# Substitutions at the Interface of a Minibinder against 2-Haloacid Dehalogenase

The target was 2-haloacid dehalogenase from Hyphomicrobiales, an enzyme of a family that removes halogens from small organic acids. The sequence used may be one domain of it.

Target sequence: MSQNPSIVVFDVGNVLIRWDMHYLYESFFASKEEIDAFTAETGLHDWNLQQDLGRDWAEGIEMLTKAHPGYEKEIRAFRERWHDMVPGVISGTVLIKERLQEMNVPLYAITNFAGDTFRECQERFPTLKQFRDIVISGEEKTVKPGTDIFHILLERNNLEAADCLFVDDTMPNIDAARSIGMHAHHFKSPFGLAEDLRKYGFAI

Starting binder sequence: RRGPEYLEKLAEEARRAYDELERELERRVEEGSEDAEEIRAKFRELASYVRDAEDLLAVVALLREELDR

Computed backbone of the complex, before any changes:
């Protein structure tokens, strides 16, 4: 690595906002074990990834309900009550982001997200609008940890990978960012993020 | 990794830091500080999303630094 990064690139899910399917499905099932059985039986995680890749919600819902008619109510709730999976922001990260903005640090985002639900999150949490650019997997039809999505950000904004610090809670995504020359922080808590930013020379 | 006793001590530290910041914000608001009013509103909103002691400590530390600027 050459010099310290001067640009910060945020993931959104479980870095800036809390997201978990269990927040929704605890209203349908009595236990975590029952929720896990439901998600495994329906392949819900892999199904959701297709919307992160750009599949239309109506198409995805139709396909999964046809495959699992006994779960129609639960499956439709994924989109109808999508925001129940997001109880709020991760407050420490939001404050760090605001401090970086006050310091005029260039901020970007790369997120695995369906385009429409991400835009809805921006209305709930206006801080999610406050980036120089946001690369949304559902709009670009490519996902982390594939490297194409990182190159889209870098090329679209004329950035050098070595100038960027990528912040993500998922180790495969961290590995992908590092493989193309970005600095990276494996997010576990806002406290750890603040500490790592200070080591890179940001006045947090 | 970190045991239950460490996490309990961290939670106690976080609660103490929360209470100290809240008391200081209330005092400055009573003294007429508009900056403290804005920080108090932000603190109340952001604290409502907090789910663990490390997040709370980060929030308190950052807001205390903002208050002291």
């Amino acid at each position: 690595m050459s010099q310290n990064p001067s640009i910060v690139v945020f993931d959104v899910g479980n870095v800036l906002i809390r997201w978990d399917m269990h927040y929704l499905y605890e209203s349908f099932f009595a236990s975590k074990e029952e929720i896990d059985a439901f998600t495994a039986e329906t392949g819900l995680h892999d199904w959701n990834l297709q919307q992160d890749l750009g599949r239309d919600w109506a198409e995805g819902i139709e396909m999964l309900t046809k495959a699992h008619p006994g779960y129609e109510k639960e499956i439709r709730a994924f989109r109808e009550r999508w925001h129940d999976m997001v109880p709020g922001v991760i407050s420490g990260t939001v404050l760090i982001k605001e401090r970086l903005q006050e310091m005029n640090v260039p901020l970007y985002a790369i997120t695995n997200f369906a385009g429409d639900t991400f835009r809805e999150c921006q209305e709930r949490f206006p801080t999610l609008k406050q980036f120089r650019d946001i690369v949304i997997s559902g709009e670009e039809k490519t996902v982390k940890p594939g490297t194409d999505i990182f190159h889209i950000l870098l090329e679209r904004n004329n950035l050098e990978a070595a100038d960027c610090l990528f912040v993500d809670d998922t180790m495969p995504n961290i590995d992908a960012a590092r493989s193309i020359g970005m600095h990276a922080h494996h997010f576990k808590s806002p406290f750890g993020l603040a500490e790592d930013l200070r080591k890179y020379g940001f006045a947090i | 990794r970190r045991g239950p006793e460490y996490l309990e001590k961290l939670a106690e530290e976080a609660r103490r830091a929360y209470d100290e910041l809240e008391r200081e914000l209330e005092r400055r608001v009573e003294e007429g500080s508009e900056d403290a009013e804005e920080i108090r509103a932000k603190f109340r909103e952001l604290a409502s999303y907090v789910r663990d002691a490390e997040d709370l400590l980060a929030v308190v530390a950052l807001l205390r630094e903002e208050l002291d600027r």

No binding was ever measured: the structures, contacts and effects described here were all computed by a model.

## The site and the starting contacts

The site on the target combined a helix running from S91 to E102, a second helical stretch at P190, F191 and A194, and loops contributing R18, P87 to I90, and F125. It offered a greasy strip (V94, L95, I96) flanked by charged residues (E98, R99, E102, R18).

The 69-residue binder met this site mostly with its helices 2 and 3. From helix 2, K42 formed a salt bridge with the target's E98, L46 lay against S91 and L95, and Y49 covered G88 and V89. From helix 3, D55 paired with R18, A58 touched P190 and F191, and V59, L62 and L63 gathered around L95. Nearer the end of the chain, E65 paired with R99, E66 sat near E102, and R69 lay between R99 and E102. In the loop between the helices, R51 and D52 were both close to R18.

Each design below was compared with the parent sequence, the best binder so far. It replaced that parent only if it was predicted to bind more tightly.

## The strip around L95 and its charged edge

The first design carried L46Y, in the middle of helix 2, and was predicted to bind about as tightly as the parent sequence. L46 had touched the target's S91 and L95, and its backbone hydrogen-bonded to S91. Y46 kept all of this, reached V94 and added a hydrogen bond to E98. Tyrosine, both aromatic and polar, appeared to suit a place where greasy and charged residues meet, though without a predicted gain.

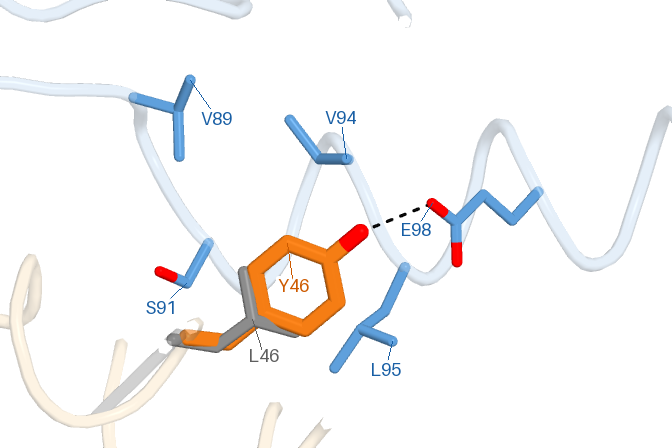
L46Y, with the old side chain in gray, the new one in orange and the target's V89, S91, V94, L95 and E98 in blue. Each close-up shows one of several predicted models, with close polar atoms joined by dashes; the description keeps to bonds found in a majority of the models.

The next design carried L63V, in helix 3, and was predicted to bind more weakly. L63 had rested on the target's L95, whereas V63 only grazed it. The shorter side chain probably filled the space beside L95 less well.

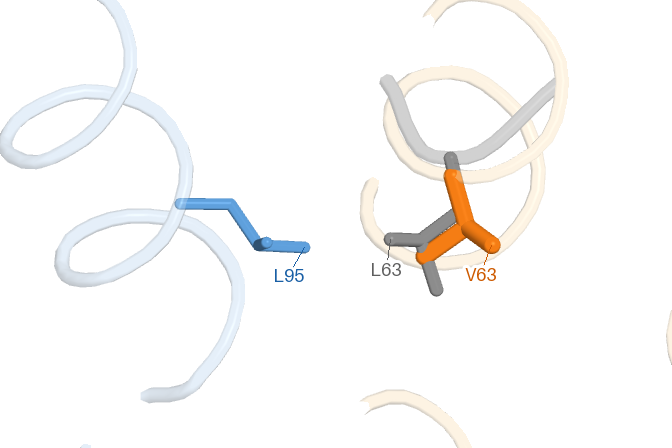
L63V beside the target's L95.

E65I, one helical turn from the end of helix 3, left predicted binding about unchanged. E65 had formed a salt bridge with the target's R99, and I65 made no lasting contact. The modelled salt bridge therefore seemed to contribute little overall.

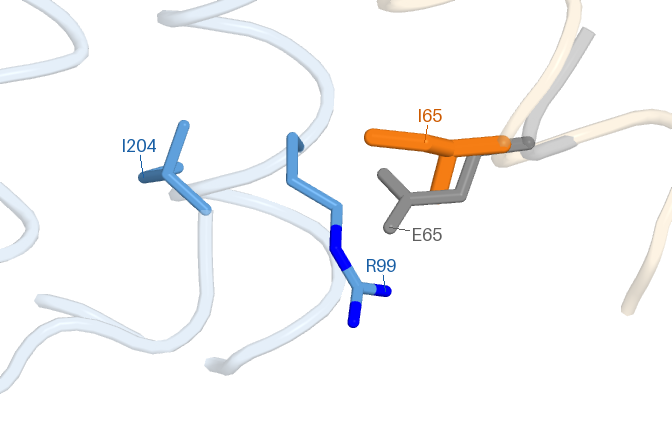
E65I near the target's R99 and I204.

The following design combined L46Y, Y49E and E65Q, and it too was predicted to bind about as tightly as the parent sequence. Y46 made the same contacts as before, and Q65 hydrogen-bonded to R99 and to the backbone of I204. Against that, E49 lost the target's G88 and V89, and R51 moved away from R18 and P87. Gains and losses may have offset one another, but the combination cannot show which mattered.

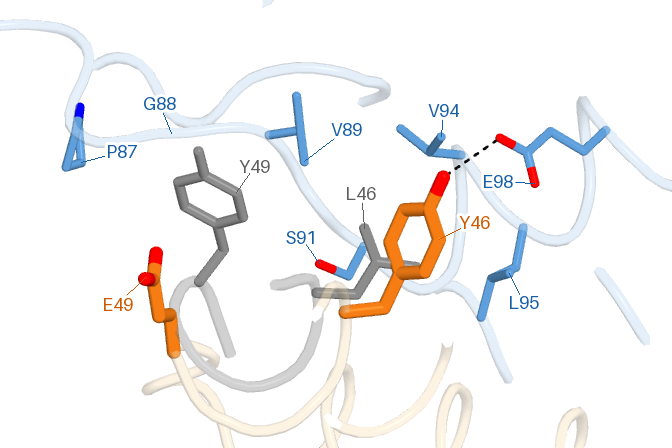
L46Y and Y49E, with the target's P87, G88, V89, S91, V94, L95 and E98.

## The loop around R18 and the neighboring helix ends

One design changed three positions at once, D52K, E54S and L63F, and was predicted to bind far more weakly. In the parent sequence D52 formed a salt bridge with the target's R18, E54 touched S189 and L63 lay on L95. The model could not place the variant reliably, so its new contacts are unknown. D52K did set a positive charge where R18 is already positive, a likely source of repulsion, but the three effects cannot be separated.

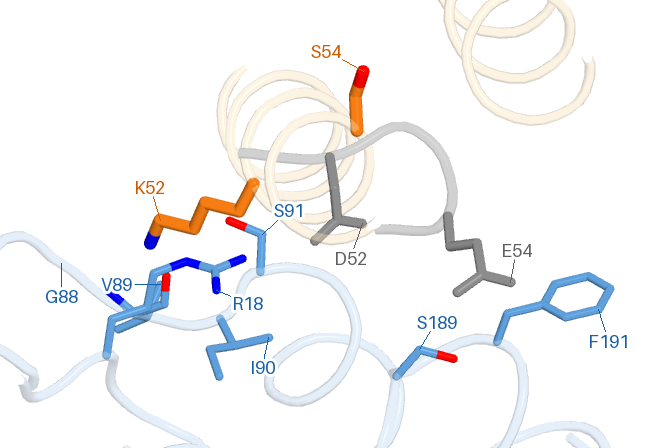
D52K and E54S, the variant laid onto the earlier design's pose, with the target's R18, G88, V89, I90, S91, S189 and F191.

L46N returned to the middle of helix 2 and was predicted to bind more weakly. The parent's L46 had covered the target's S91 and L95; for N46 no dependable pose emerged. A small polar side chain was probably a poor replacement for leucine beside the greasy L95.

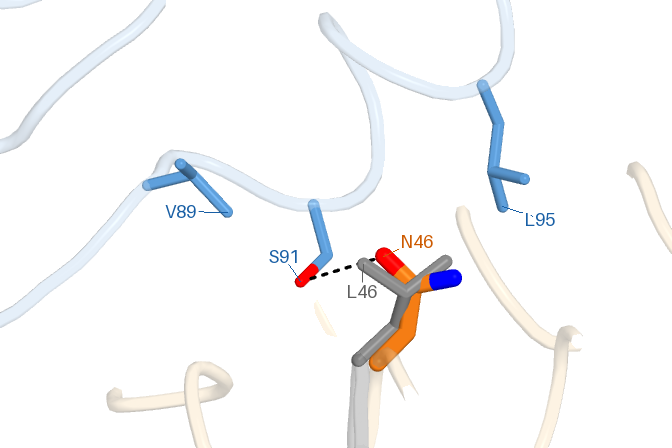
L46N near the target's V89, S91 and L95.

Y49L, near the end of helix 2, was predicted to bind far more weakly. Y49 had covered the target's G88 and V89, and the model lost confidence in the pose once leucine stood there. Leucine is greasy but lacks tyrosine's ring and hydroxyl, which may have mattered. That reading is tentative, since glutamate had been tolerated here alongside two other substitutions.

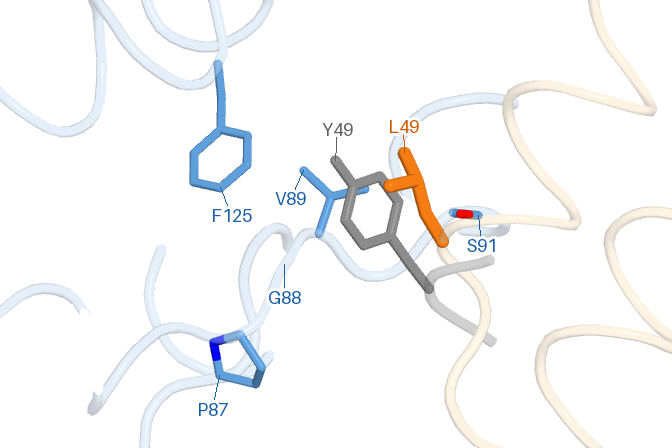
Y49L, with the target's P87, G88, V89, S91 and F125.

The pair K42N and R51K was predicted to bind far more weakly. K42 had formed a salt bridge with the target's E98, and R51 had lain against R18 and P87 despite sharing R18's charge. The variant's pose was again unreliable. Asparagine has no charge to offer E98, a plausible part of the loss, whereas R51K kept its positive charge; the pair leaves their shares unresolved.

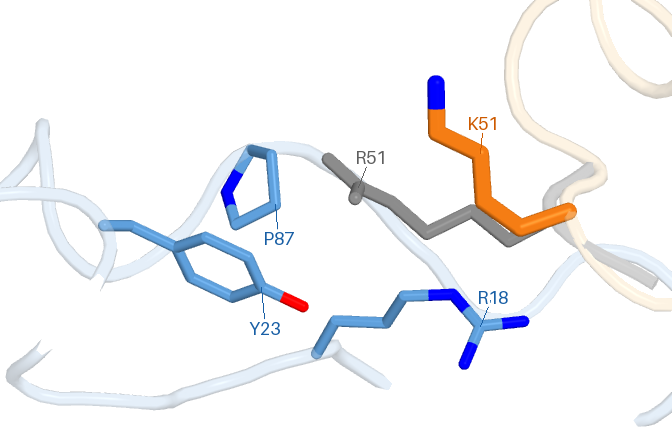
R51K, the variant laid onto the earlier design's pose, with the target's R18, Y23 and P87.

## Helix 3 against L95 and I96

L62V and L63Q, adjacent in helix 3, were tested together and predicted to bind far more weakly. L62 had touched the target's L95 and I96, and L63 had touched L95, but the variant had no trustworthy pose. Placing polar glutamine next to L95 probably did harm, though the contribution of L62V cannot be separated.

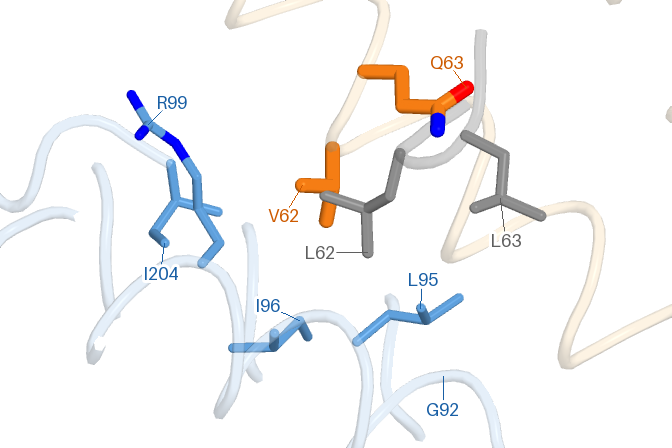
L62V and L63Q, with the target's G92, L95, I96, R99 and I204.

The design with R1Q, Y49H and L62F was predicted to bind more weakly. Its contacts do not explain why. Q1 removed a positive charge near the target's K188, H49 still covered G88 and V89, and F62 kept L95 and I96 while adding A194. More contact was evidently not enough to secure a better prediction.

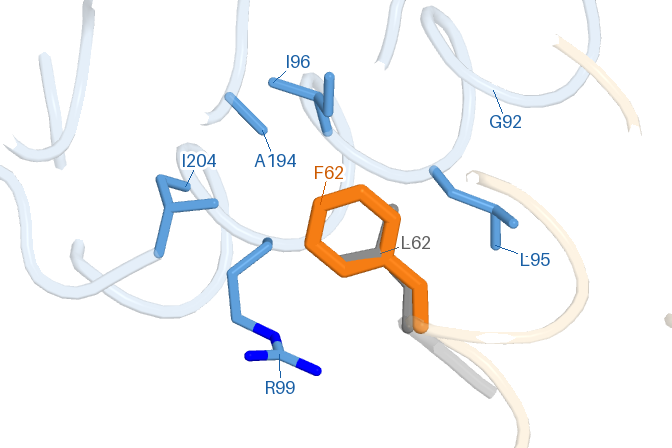
L62F among the target's G92, L95, I96, R99, A194 and I204.

## The charge at E102 and the patch at P190 and F191

E66K, near the end of helix 3, was predicted to bind more tightly and became the new parent sequence. E66 had been a negative charge close to the target's negative E102; K66 formed a salt bridge with it. Because this was the only substitution, the improvement can be assigned to it, and replacing repulsion with attraction is the likely reason.

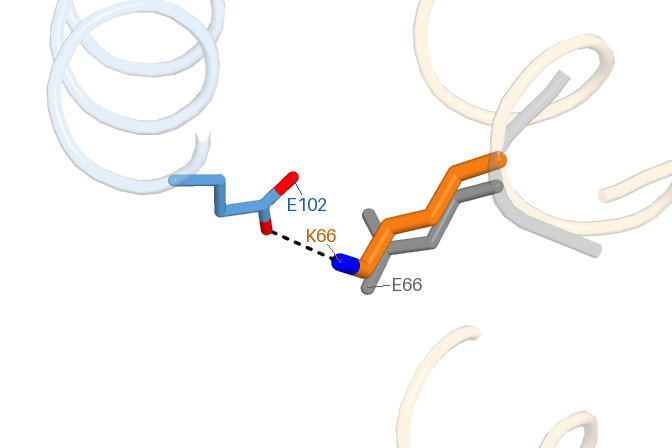
E66K facing the target's E102.

The next design joined L46Y and A58F, was predicted to bind more tightly, and became the parent in turn. Y46 touched the target's V89, S91, V94 and L95 and hydrogen-bonded to E98. F58 extended the small contact of A58 with P190 and F191 to G92, I96 and A194. The gain came despite losing the contacts of K42 with L95 and Y49 with F125, and the salt bridge between D52 and R18. The larger greasy surface of F58 probably helped, but the pair was never split on this parent.

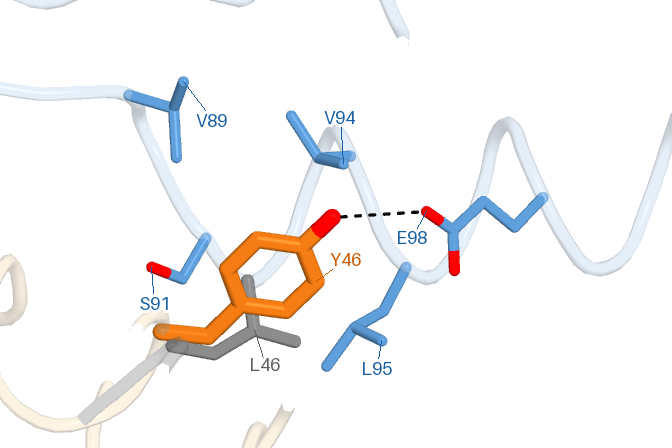
L46Y, with the target's V89, S91, V94, L95 and E98.

## The helix 2 turn and the core of the binder

L7I, L25V and V50A, the first two in helix 1, were predicted together to bind far more weakly. Neither L7 nor L25 touched the target before or after, and V50 lost only a faint contact with S91. D55 even gained a salt bridge with R18, and R69 settled against R99. The contacts therefore do not account for the loss.

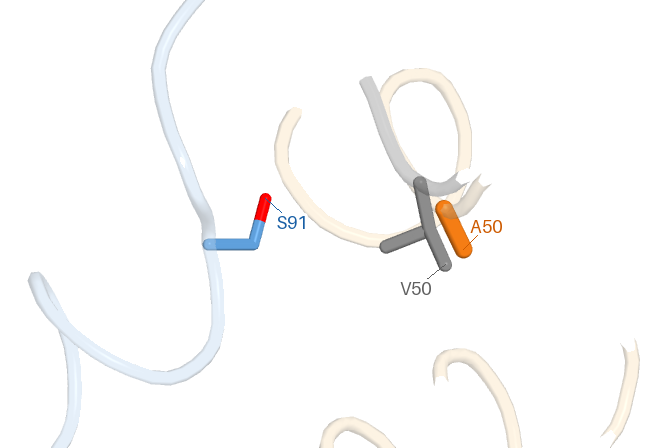
V50A near the target's S91.

Y46R, L62M and K66E made up the next design, which was predicted to bind more weakly. R46 formed a salt bridge with the target's E98 and kept its backbone hydrogen bond to S91, but gave up V89, V94 and L95. M62 reached I96 and R99, while E66 lost the salt bridge with E102. Restoring a negative charge near E102 was probably unfavorable, though the three changes were not separated.

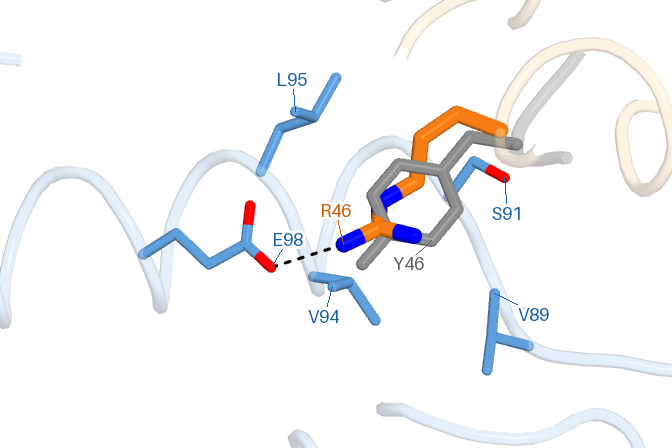
Y46R, with the target's V89, S91, V94, L95 and E98.

E54R, L62V and K66R together were predicted to bind about as tightly as the parent sequence. R54 lay more firmly on the target's F191, V62 still touched L95, and R66 paired with E98 instead of E102. Arginine kept the positive charge at position 66, which may be why this negatively charged edge accepted it.

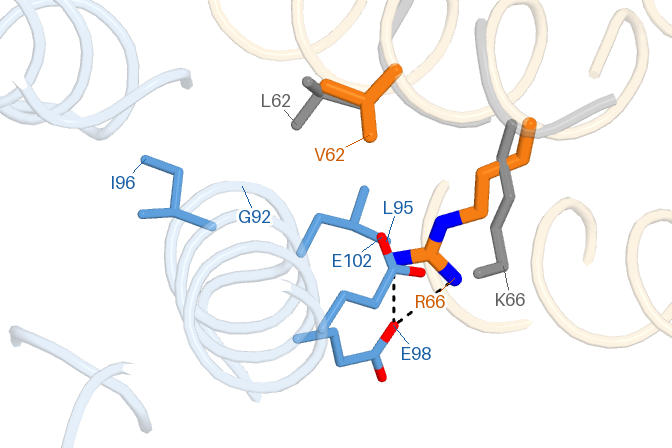
L62V and K66R, with the target's G92, L95, I96, E98 and E102.

Y49V and V50N, at the end of helix 2, were predicted to bind more weakly as a pair. V49 lost the target's G88 and V89, while N50 grazed S91 much as V50 had. L63 also came away from L95. D52 regained its salt bridge with R18 and E54 touched F191, without rescuing the prediction. Valine was probably too small to replace tyrosine's cover.

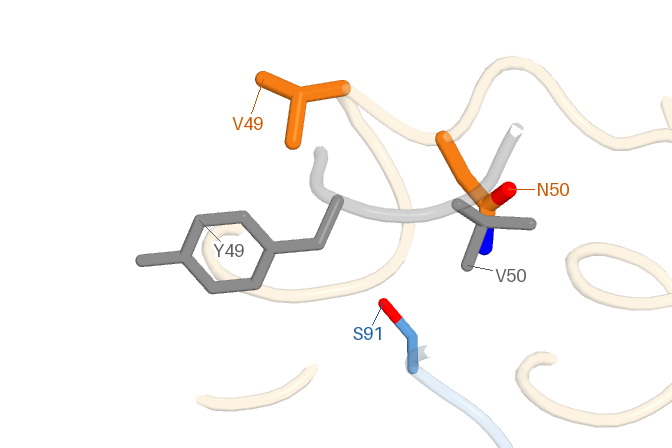
Y49V and V50N, the old binder laid onto the new pose, with the target's S91.

## The reach to R18 and the fit beside F191

R2P, D55E and L62M together were predicted to bind more tightly, and this design became the parent sequence. P2, like R2, made no lasting contact. In the parent D55 had only skimmed S189 and P190; E55 formed a salt bridge with the target's R18 and hydrogen-bonded to the backbone of S91. M62 added I96 to L95, and the backbone of Y49 hydrogen-bonded to R18. Glutamate's longer side chain may have helped it reach R18, but the credit remains shared.

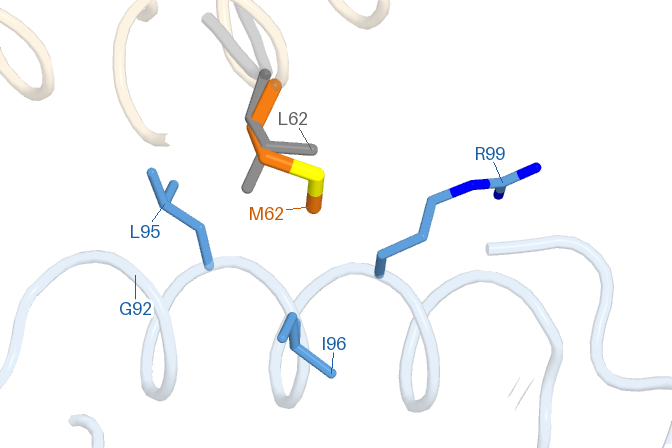
L62M, with the target's G92, L95, I96 and R99.

F58I, in helix 3, was predicted to bind more weakly. F58 had touched the target's G92, I96, P190, F191 and A194; I58 kept only F191. New contacts from E55 to P190 and M62 to R99, and a salt bridge between E65 and R99, did not compensate. As a lone substitution, it suggests that the broad aromatic ring mattered here.

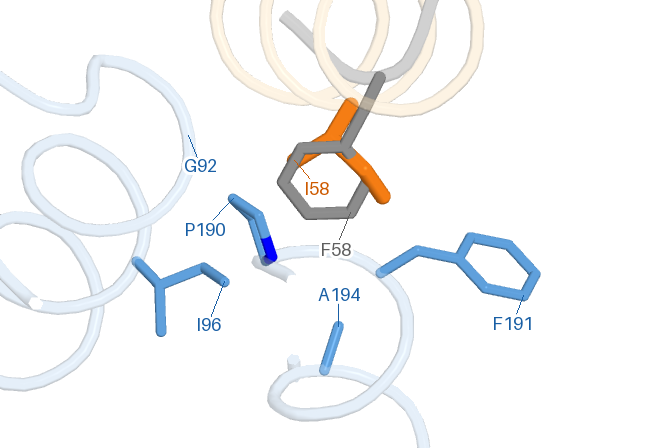
F58I, with the target's G92, I96, P190, F191 and A194.

## The best sequence and what the target favors

The best design overall was the parent sequence that F58I failed to improve. It carried R2P, L46Y, D55E, A58F, L62M and E66K, and was predicted to bind far more tightly than the starting sequence, with a confidently modelled interface.

Final binder sequence: RPGPEYLEKLAEEARRAYDELERELERRVEEGSEDAEEIRAKFREYASYVRDAEELLFVVAMLREKLDR

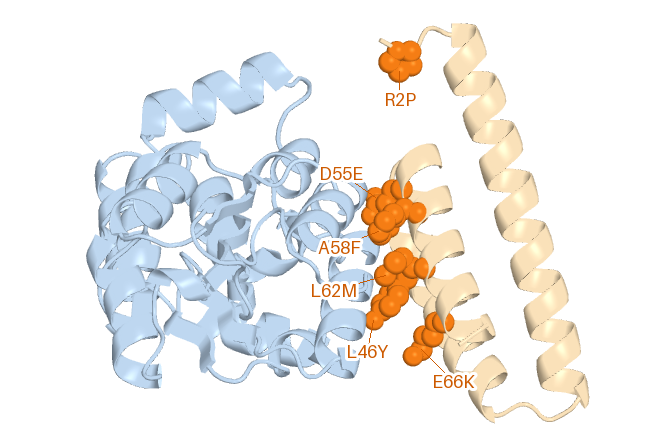
The whole final complex, target in pale blue and binder in pale orange, with the side chains that differ from the start as orange spheres.

The predictions favor a binder that covers the target's greasy strip and answers its charges with opposite ones. The clearest lessons come from single substitutions. Position 66 favors a positive charge facing E102: lysine improved on glutamate, and arginine was tolerated in company. Position 58 favors phenylalanine over isoleucine against P190 and F191. Position 63 favors leucine on L95, since valine alone was worse and both sets with glutamine or phenylalanine fared far worse.

Position 46 favors a side chain that is both greasy and polar. Tyrosine matched leucine and later featured in an improved pair, whereas asparagine was worse alone and arginine was part of a weaker set. Tyrosine is the safest choice at position 49, although glutamate was once tolerated in combination. Glutamate at 55, facing R18, is promising but was never isolated. Position 62 remains unsettled, because valine and methionine each gave different results in different company. Position 65 appears permissive.

The predictions advise against negative charge beside E102 and against small or purely polar side chains on the greasy strip. They also urge caution with K42, R51 and D52, and with the binder's own L7 and L25, all of which changed only within sets that fared far worse.